The target was an orphan protein from bacteria, possibly a single domain of it.

Target sequence: MEMKDICPCVNLDCPNHGKCENCTSRHLNKGSLNYCAFYTVLPQLQEAVNASPESPAARKLAAMIETRLETYDKLMAKHGLTKQGQALLLKKVAGFSDY

Starting minibinder sequence: SRRRRMRRFVRESMAEIREELRKNGKPVSPRRLDELENEYLDYGDEALKSVKSEMKFQIIRVIIKELLAELEAELLNQ

Predicted structure:
């Protein structure tokens, strides 16, 4: 299964479509996030929420997490991608983001 | 260190928020702003606790930037 076949992005004309490391780097250079980058740090974000779950700032982060997960699940379903395909995508992204 | 870089980013962002509040005549107590700054400093520290890559650091920085933008909008809307 090729990365271009499981990419959740609707912009098929993007020169970085299916080129996950380039896509992530381009977004980071612009100060923005692509669809998959958020998932590479999700455990770290959840640890931060859990450290002070009652604070107003922690509630904002928890809400952002829920919103982004909901959005991503809808995009995956809209493109016919399975949870298995999602897992492969996230594993691929995690591999280069650990460098 | 990544911790030092993130804390500097948060402090600089809060300084920009303080200036924007001043320009827009939105008084927020210095104590409240200091407490908010400490909350975001702690988030950065905790989120970076197990981060070993520059790319993950940069992703977390963008997320904290988005949270700080939401904070600014909330304070300006009071």
């Amino acid at each position: 299964m090729e990365m271009k076949d499981i990419c959740p992005c609707v912009n098929l004309d993007c020169p970085n479509h299916g080129k996950c490391e380039n896509c992530t780097s381009r977004h980071l250079n612009k100060g923005s996030l692509n669809y998959c980058a958020f998932y590479t740090v999700l455990p770290q974000l959840q640890e931060a929420v859990n450290a002070s779950p009652e604070s107003p700032a922690a509630r904002k982060l928890a809400a952002m997490i829920e919103t982004r997960l909901e959005t991503y699940d809808k995009l995956m379903a809209k493109h016919g991608l399975t949870k298995q395909g999602q897992a492969l995508l996230l594993k691929k992204v995690a591999g280069f983001s650990d460098y | 260190s990544r911790r030092r870089r993130m804390r500097r980013f948060v402090r600089e962002s809060m300084a920009e928020i303080r200036e924007e509040l001043r320009k827009n005549g939105k008084p927020v107590s210095p104590r409240r702003l200091d407490e908010l700054e400490n909350e975001y400093l702690d988030y950065g520290d905790e989120a970076l606790k197990s981060v070993k890559s520059e790319m993950k650091f940069q992703i977390i920085r963008v997320i904290i930037k988005e949270l700080l933008a939401e904070l600014e909008a909330e304070l300006l809307n009071q």

All structures and binding effects described here came from model predictions, and none is an experimental result.

The first candidate carried E46T, in the binder's second helix, and predicted affinity rose. Glu46 had rested against the target's Ala48 and Ala51, whereas Thr46 lay against Glu47 and Ala48. Alanines offer a carboxylate no partner, so a short, uncharged side chain probably suited this surface better, and it may also have eased repulsion from the target's Glu47. This candidate became the baseline.

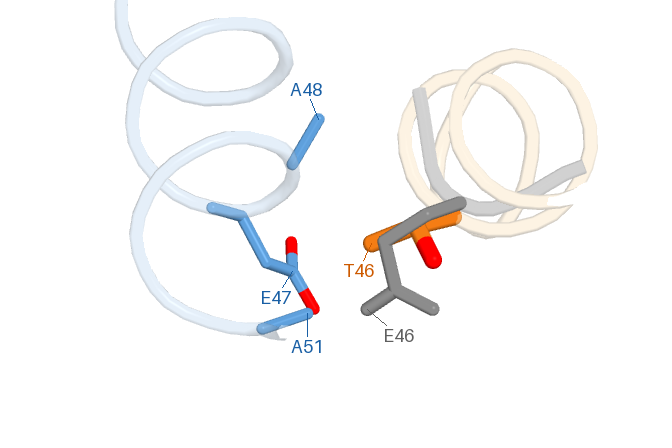
E46T beside the target's Glu47, Ala48 and Ala51, with the old side chain in gray, the new one in orange and target residues in blue. Throughout, dashed lines are the polar contacts of just the one model drawn; the text follows the consensus of the predictions, so the two can differ.

With I59M, in the third helix, predicted affinity fell sharply. Ile59 had sat among the target's Leu28, Leu33, Ala37 and Val41, and methionine traded Leu28 for Thr40. Elsewhere, the binder's Glu39 reached the target's Pro56 and its Ile60 reached Gln44, but its Tyr43 lost hydrogen bonds to Ser55 and the Ala58 backbone, and its Thr46 left Glu47. Methionine is hydrophobic enough for this patch, so the cost may have come from disturbing the second helix's contacts. The change was dropped.

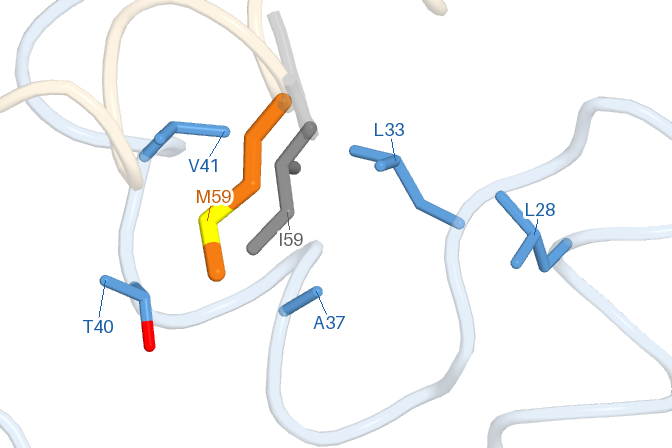
I59M among the target's Leu28, Leu33, Ala37, Thr40 and Val41.

L67I, further along the third helix, brought a large fall in predicted affinity. Leu67 had nestled against the target's Lys60, Leu61 and Met64, but the variant could not be placed on the target with confidence, leaving no new contacts to examine. Isoleucine is the same size as leucine but branches next to the backbone, which may have put its bulk in an awkward place.

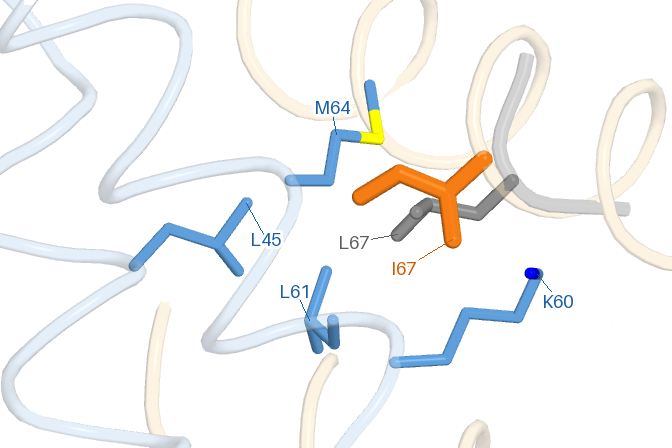
L67I with the target's Leu45, Lys60, Leu61 and Met64.

Predicted affinity fell steeply with E66L. The binder's Glu66, also in the third helix, had formed a salt bridge with the target's Arg68. Leucine cannot pair with a charge, and losing that pairing was a plausible reason why no reliable binding arrangement emerged.

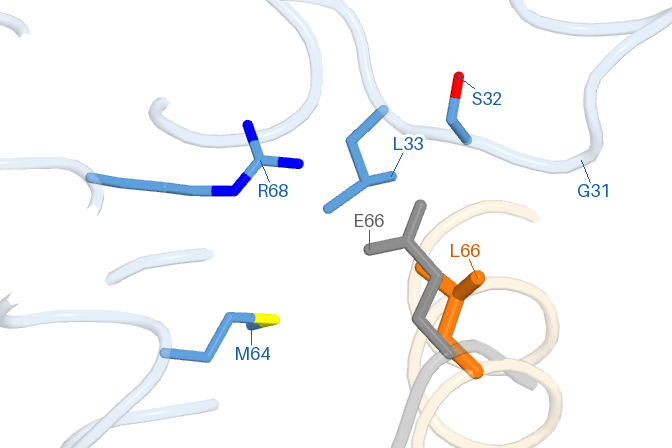
E66L near the target's Gly31, Ser32, Leu33, Met64 and Arg68.

The next candidate, E66Y, lowered predicted affinity by a wide margin as well, and its position on the target was uncertain. Tyrosine can form hydrogen bonds and stack against arginine, but it is bulky and neutral. Taken with the leucine result, this suggested that the baseline benefited from an acid facing the target's Arg68.

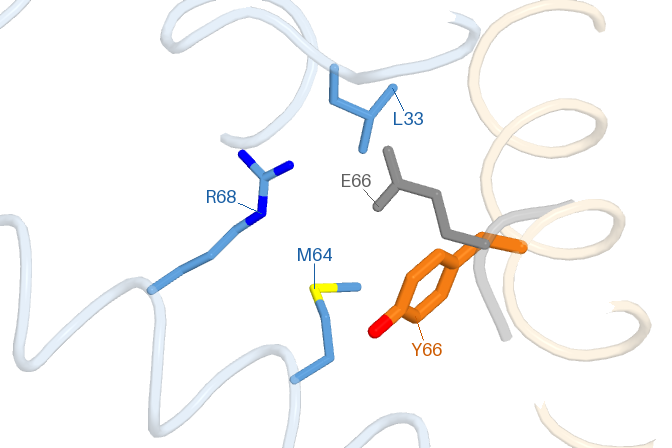
E66Y near the target's Leu33, Met64 and Arg68.

For I59L, predicted affinity fell a long way. The fit of Ile59 against the target's Leu28, Leu33, Ala37 and Val41 gave way to a complex that could not be modelled reliably. Both leucine and methionine had now failed to replace isoleucine in this baseline, which implied that shape mattered here as well as hydrophobicity.

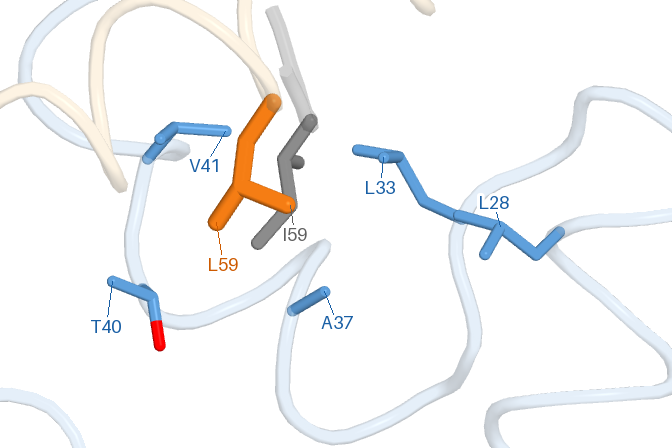
I59L among the target's Leu28, Leu33, Ala37, Thr40 and Val41.

E74L, near the end of the third helix, caused a steep fall in predicted affinity. Glu74 had made a salt bridge with the target's Lys60, and the leucine variant had no dependable placement. A nonpolar side chain gives a lysine's charge nothing to pair with, so the change may have removed an anchor at this end of the helix.

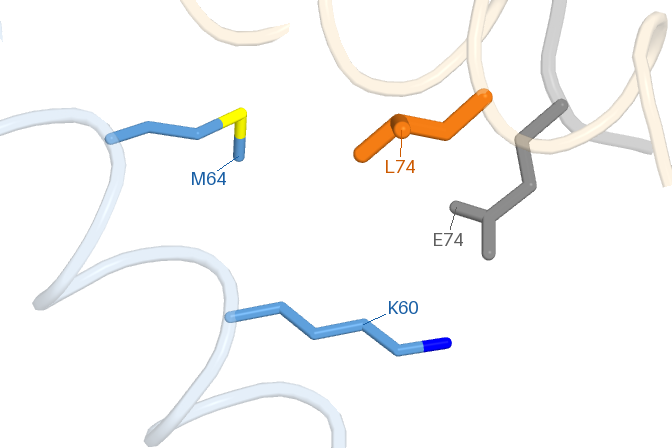
E74L with the target's Lys60 and Met64.

When the second helix received Y40M, predicted affinity fell heavily. The binder's Tyr40 had leaned on the target's Ala57, and with methionine the model no longer settled on a binding arrangement. A flat, rigid ring may have covered the small alanine better than a flexible chain, although that contact alone hardly explained so large a loss.

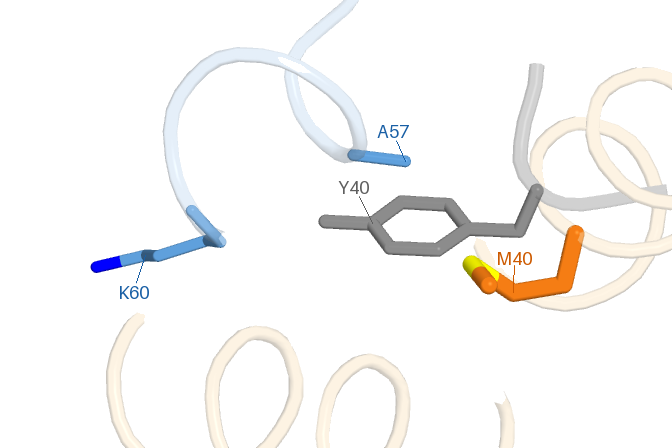
Y40M beside the target's Ala57 and Lys60.

Y40K+I60L+I63F left predicted affinity far below the baseline. Tyr40 had touched the target's Ala57, while in the third helix Ile60 had met the target's Val41, and Ile63 its Leu33, Phe38 and Leu45. No trustworthy complex was obtained. Lysine brought a charge to a nonpolar contact, leucine moved a branch point and phenylalanine added bulk to a hydrophobic cluster. Any of these could have hurt, and their effects could not be separated.

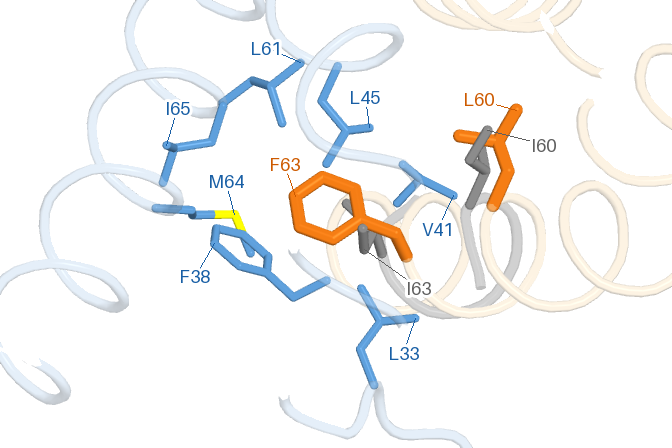
I63F and I60L with the target's Leu33, Phe38, Val41, Leu45, Leu61, Met64 and Ile65.

With R32V+E39I+E74L, predicted affinity fell greatly, and the binder's placement was again in doubt. In the second helix, Arg32 had only grazed the target's Pro56 and Glu39 had lain against Ala57, while Glu74 had paired with the target's Lys60. E74L had already been very damaging alone, so this candidate said little about the other two changes.

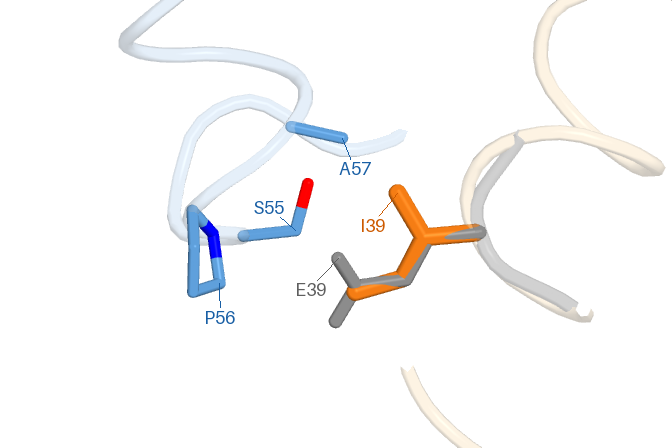
E39I, with the variant laid onto the earlier design's pose, near the target's Ser55, Pro56 and Ala57.

S50H, in the loop between the second and third helices, produced a large fall in predicted affinity. Ser50 had formed a hydrogen bond with the target's Gln44, whereas histidine merely brushed Glu47. The binder also lost the hydrogen bond from its Tyr43 to the target's Ser55 and the salt bridge from its Lys56 to Asp98. The ring was probably too large to take over serine's short-range bond, and the disruption appeared to spread to both flanking helices.

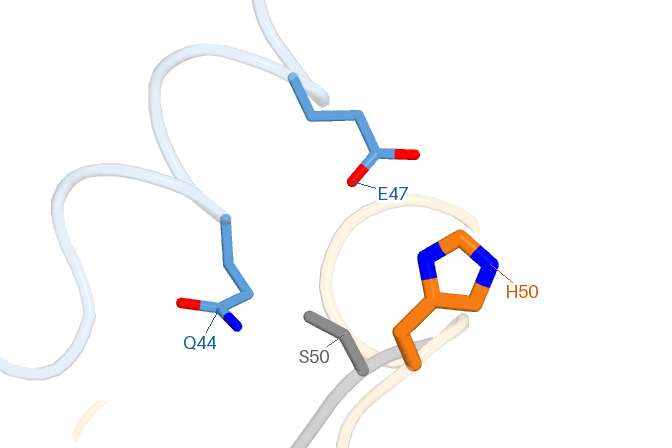
S50H beside the target's Gln44 and Glu47.

Predicted affinity fell with T46Y, plainly though not drastically. Thr46 had touched the target's Glu47 and Ala48, and tyrosine lay instead against Ala48 and Ala51, as the original glutamate had. Since both longer side chains fared worse than threonine, the position seemed to favor compactness, and removing the charge was probably not the whole benefit of E46T.

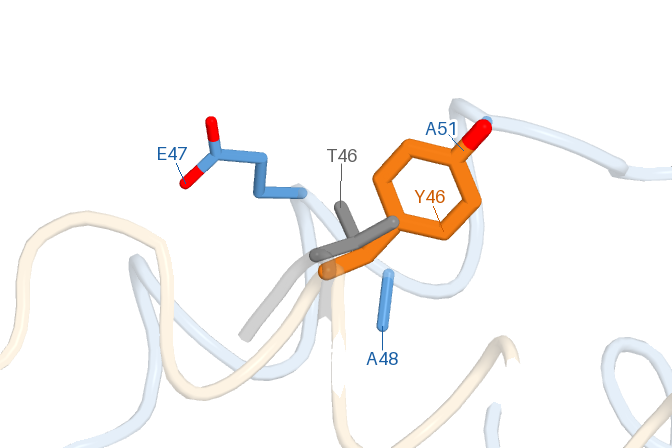
T46Y beside the target's Glu47, Ala48 and Ala51.

R32F sent predicted affinity sharply down. The binder's Arg32 had made only glancing contact with the target's Pro56. Aromatic rings often stack well on proline, yet this variant yielded no convincing complex. So faint a contact did not account for the result.

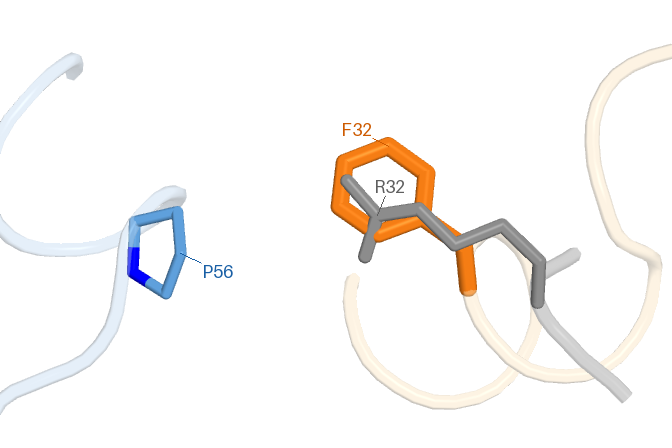
R32F near the target's Pro56.

Under A47Q, in the second helix, predicted affinity fell substantially. The binder's Ala47 had fitted against the target's Gln44, and the variant could not be positioned reliably. Glutamine might in principle have hydrogen bonded there, but where an alanine already touches the target, there may be little room for a longer side chain.

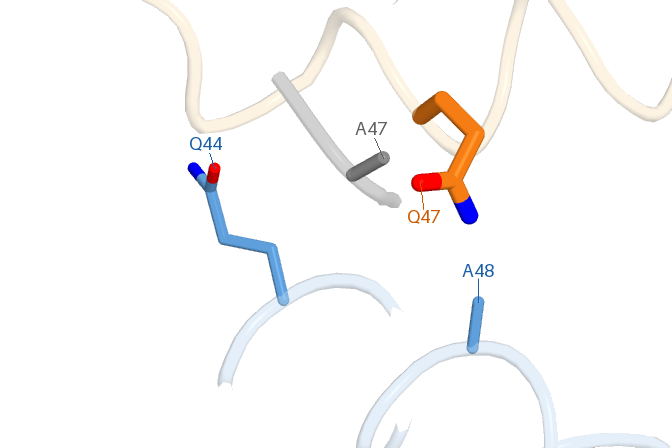
A47Q beside the target's Gln44 and Ala48.

The candidate with E74S showed a large fall in predicted affinity and no well-defined binding arrangement. Serine is polar, but it lacks the charge and reach that had let Glu74 pair with the target's Lys60. Because a nonpolar and a small polar replacement had both fared badly, the salt bridge itself was the likeliest thing missing.

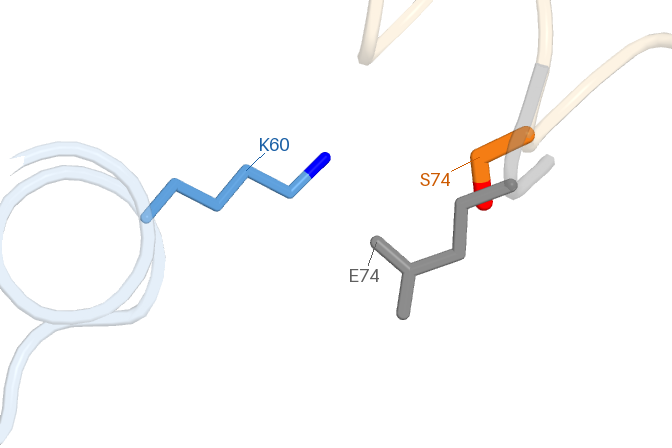
E74S near the target's Lys60.

With K65N, in the third helix, predicted affinity fell far. Lys65 had only skimmed the target's Gly31, so the contacts did not explain why the variant's placement became uncertain. Asparagine is less favorable in helices than lysine, and it may have unsettled a helix that carried much of the interface.

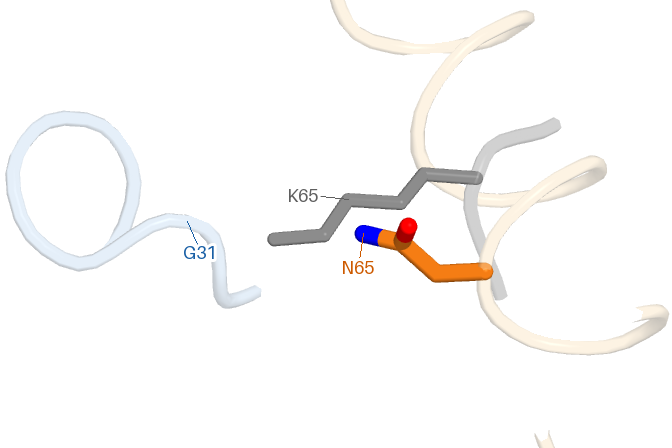
K65N, with the variant laid onto the earlier design's pose, near the target's Gly31.

Y43I, in the second helix, raised predicted affinity. Tyr43 had covered the target's Ala48, Ala57 and Ala58, with hydrogen bonds to Ser55 and the Ala58 backbone. Isoleucine gave up those bonds, and the binder shifted so that Ile43 met Ala57, Lys60 and Leu61. The binder's Thr46 and Ala47 also reached the target's Leu61, and its Lys49 reached Ala51, while its Tyr40 left Ala57 and its Thr46 left Glu47 and Ala48.

The smaller, nonpolar side chain apparently let the helix settle against a hydrophobic surface around the target's Leu61, which may have outweighed the lost hydrogen bonds. This candidate, carrying E46T+Y43I, became the baseline.

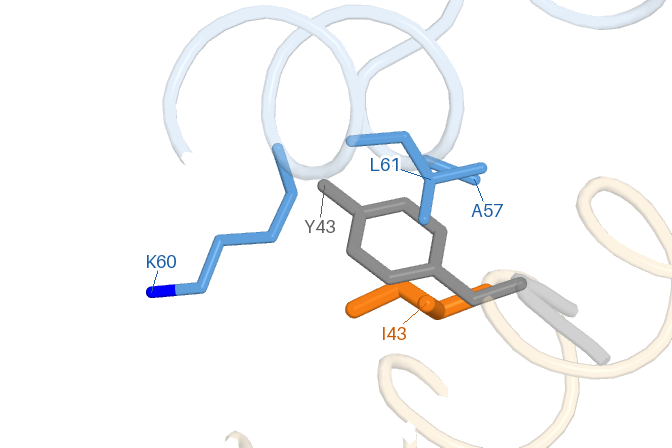
Y43I, with the old binder laid onto the new pose, beside the target's Ala57, Lys60 and Leu61.

Predicted affinity rose with E39S+I59M+L67A. Glu39 had no lasting contact in the baseline, whereas Ser39 sat against the target's Pro56 and Ala57 and hydrogen bonded to the Ala57 backbone. Met59 kept the contacts Ile59 had with the target's Ala37, Thr40 and Val41 and added Leu33. Ala67, like the leucine before it, touched Met64. The binder shifted again, bringing its Leu36 to the target's Pro56 and its Tyr40 back to Ala57. Its Ile43 gained Ala48 but left Lys60 and Leu61, and its Thr46 also left Leu61.

The two smaller side chains may have allowed a closer approach, with flexible methionine adapting to it, but no one change could be credited. I59M had been very costly alone in an earlier baseline, so its effect seemed to depend on its surroundings. All three changes were carried forward into the new baseline.

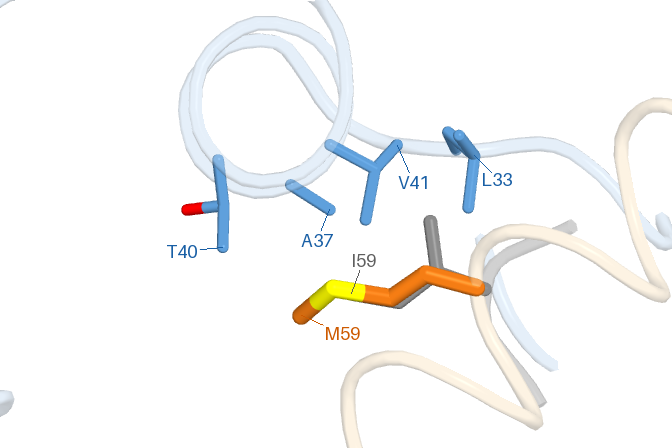
I59M among the target's Leu33, Ala37, Thr40 and Val41.

A47G+K56A+E66Q led to a steep fall in predicted affinity, with no credible complex to inspect. The binder's Ala47 had lightly touched the target's Gln44 and Ala48, its Lys56 in the third helix had lain along Thr40 and Val41, and its Glu66 had rested on Ser32. Glycine tends to destabilize helices, alanine lacks lysine's long nonpolar stem, and glutamine removes a charge. Their shares were unknown, and because Glu66 no longer paired with Arg68 in this baseline, loss of that salt bridge could not be the explanation.

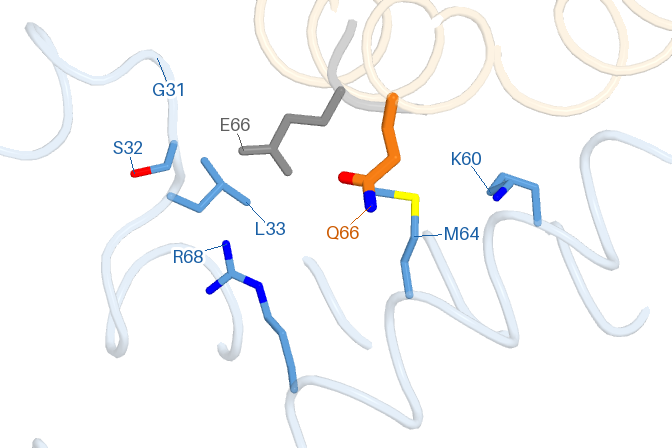
E66Q, with the variant laid onto the earlier design's pose, near the target's Gly31, Ser32, Leu33, Lys60, Met64 and Arg68.

The best design overall carried E39S+Y43I+E46T+I59M+L67A. Its predicted affinity was far above that of the starting design, and its interface was modelled with confidence.

Final sequence: SRRRRMRRFVRESMAEIREELRKNGKPVSPRRLDELENSYLDIGDTALKSVKSEMKFQMIRVIIKEALAELEAELLNQ

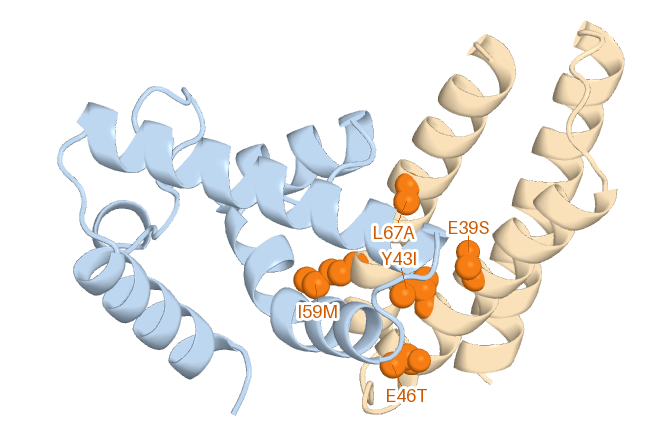
The whole final complex, with the target in pale blue, the binder in pale orange and the side chains that differ from the start as orange spheres.

The predictions favored a binder that presented two helices to a largely nonpolar surface of this target. On the third helix, hydrophobic side chains at Met59, Ile60, Val62 and Ile63, together with the stem of Lys56, covered the patch formed by the target's Leu33, Ala37, Thr40, Val41 and Leu45, while Ala67 met Met64. On the second helix, the predictions favored compact residues facing the target's Ala48, Ala57 and Ala58: nonpolar Ile43, short and neutral Thr46 and, as part of a combined change, Ser39 with its hydrogen bond to the target's backbone. The binder's Leu36 and Tyr40 completed this side against the target's Pro56 and Ala57.

Around that core, the predictions favored complementary charges, with the binder's Glu70 and Glu74 pairing with the target's Lys60 and its Lys49 with the target's Glu47. They argued against removing the acid at binder position 66 or 74, enlarging the side chain at 46, 47 or 50, or replacing Tyr40 with methionine. Even the peripheral Arg32 and Lys65 did not tolerate the changes tried. Swaps between leucine and isoleucine at 59 and 67 were strongly disfavored, and Met59 and Ala67 were favored only as a set with Ser39 after Y43I, so the safest reading was to keep those residues together.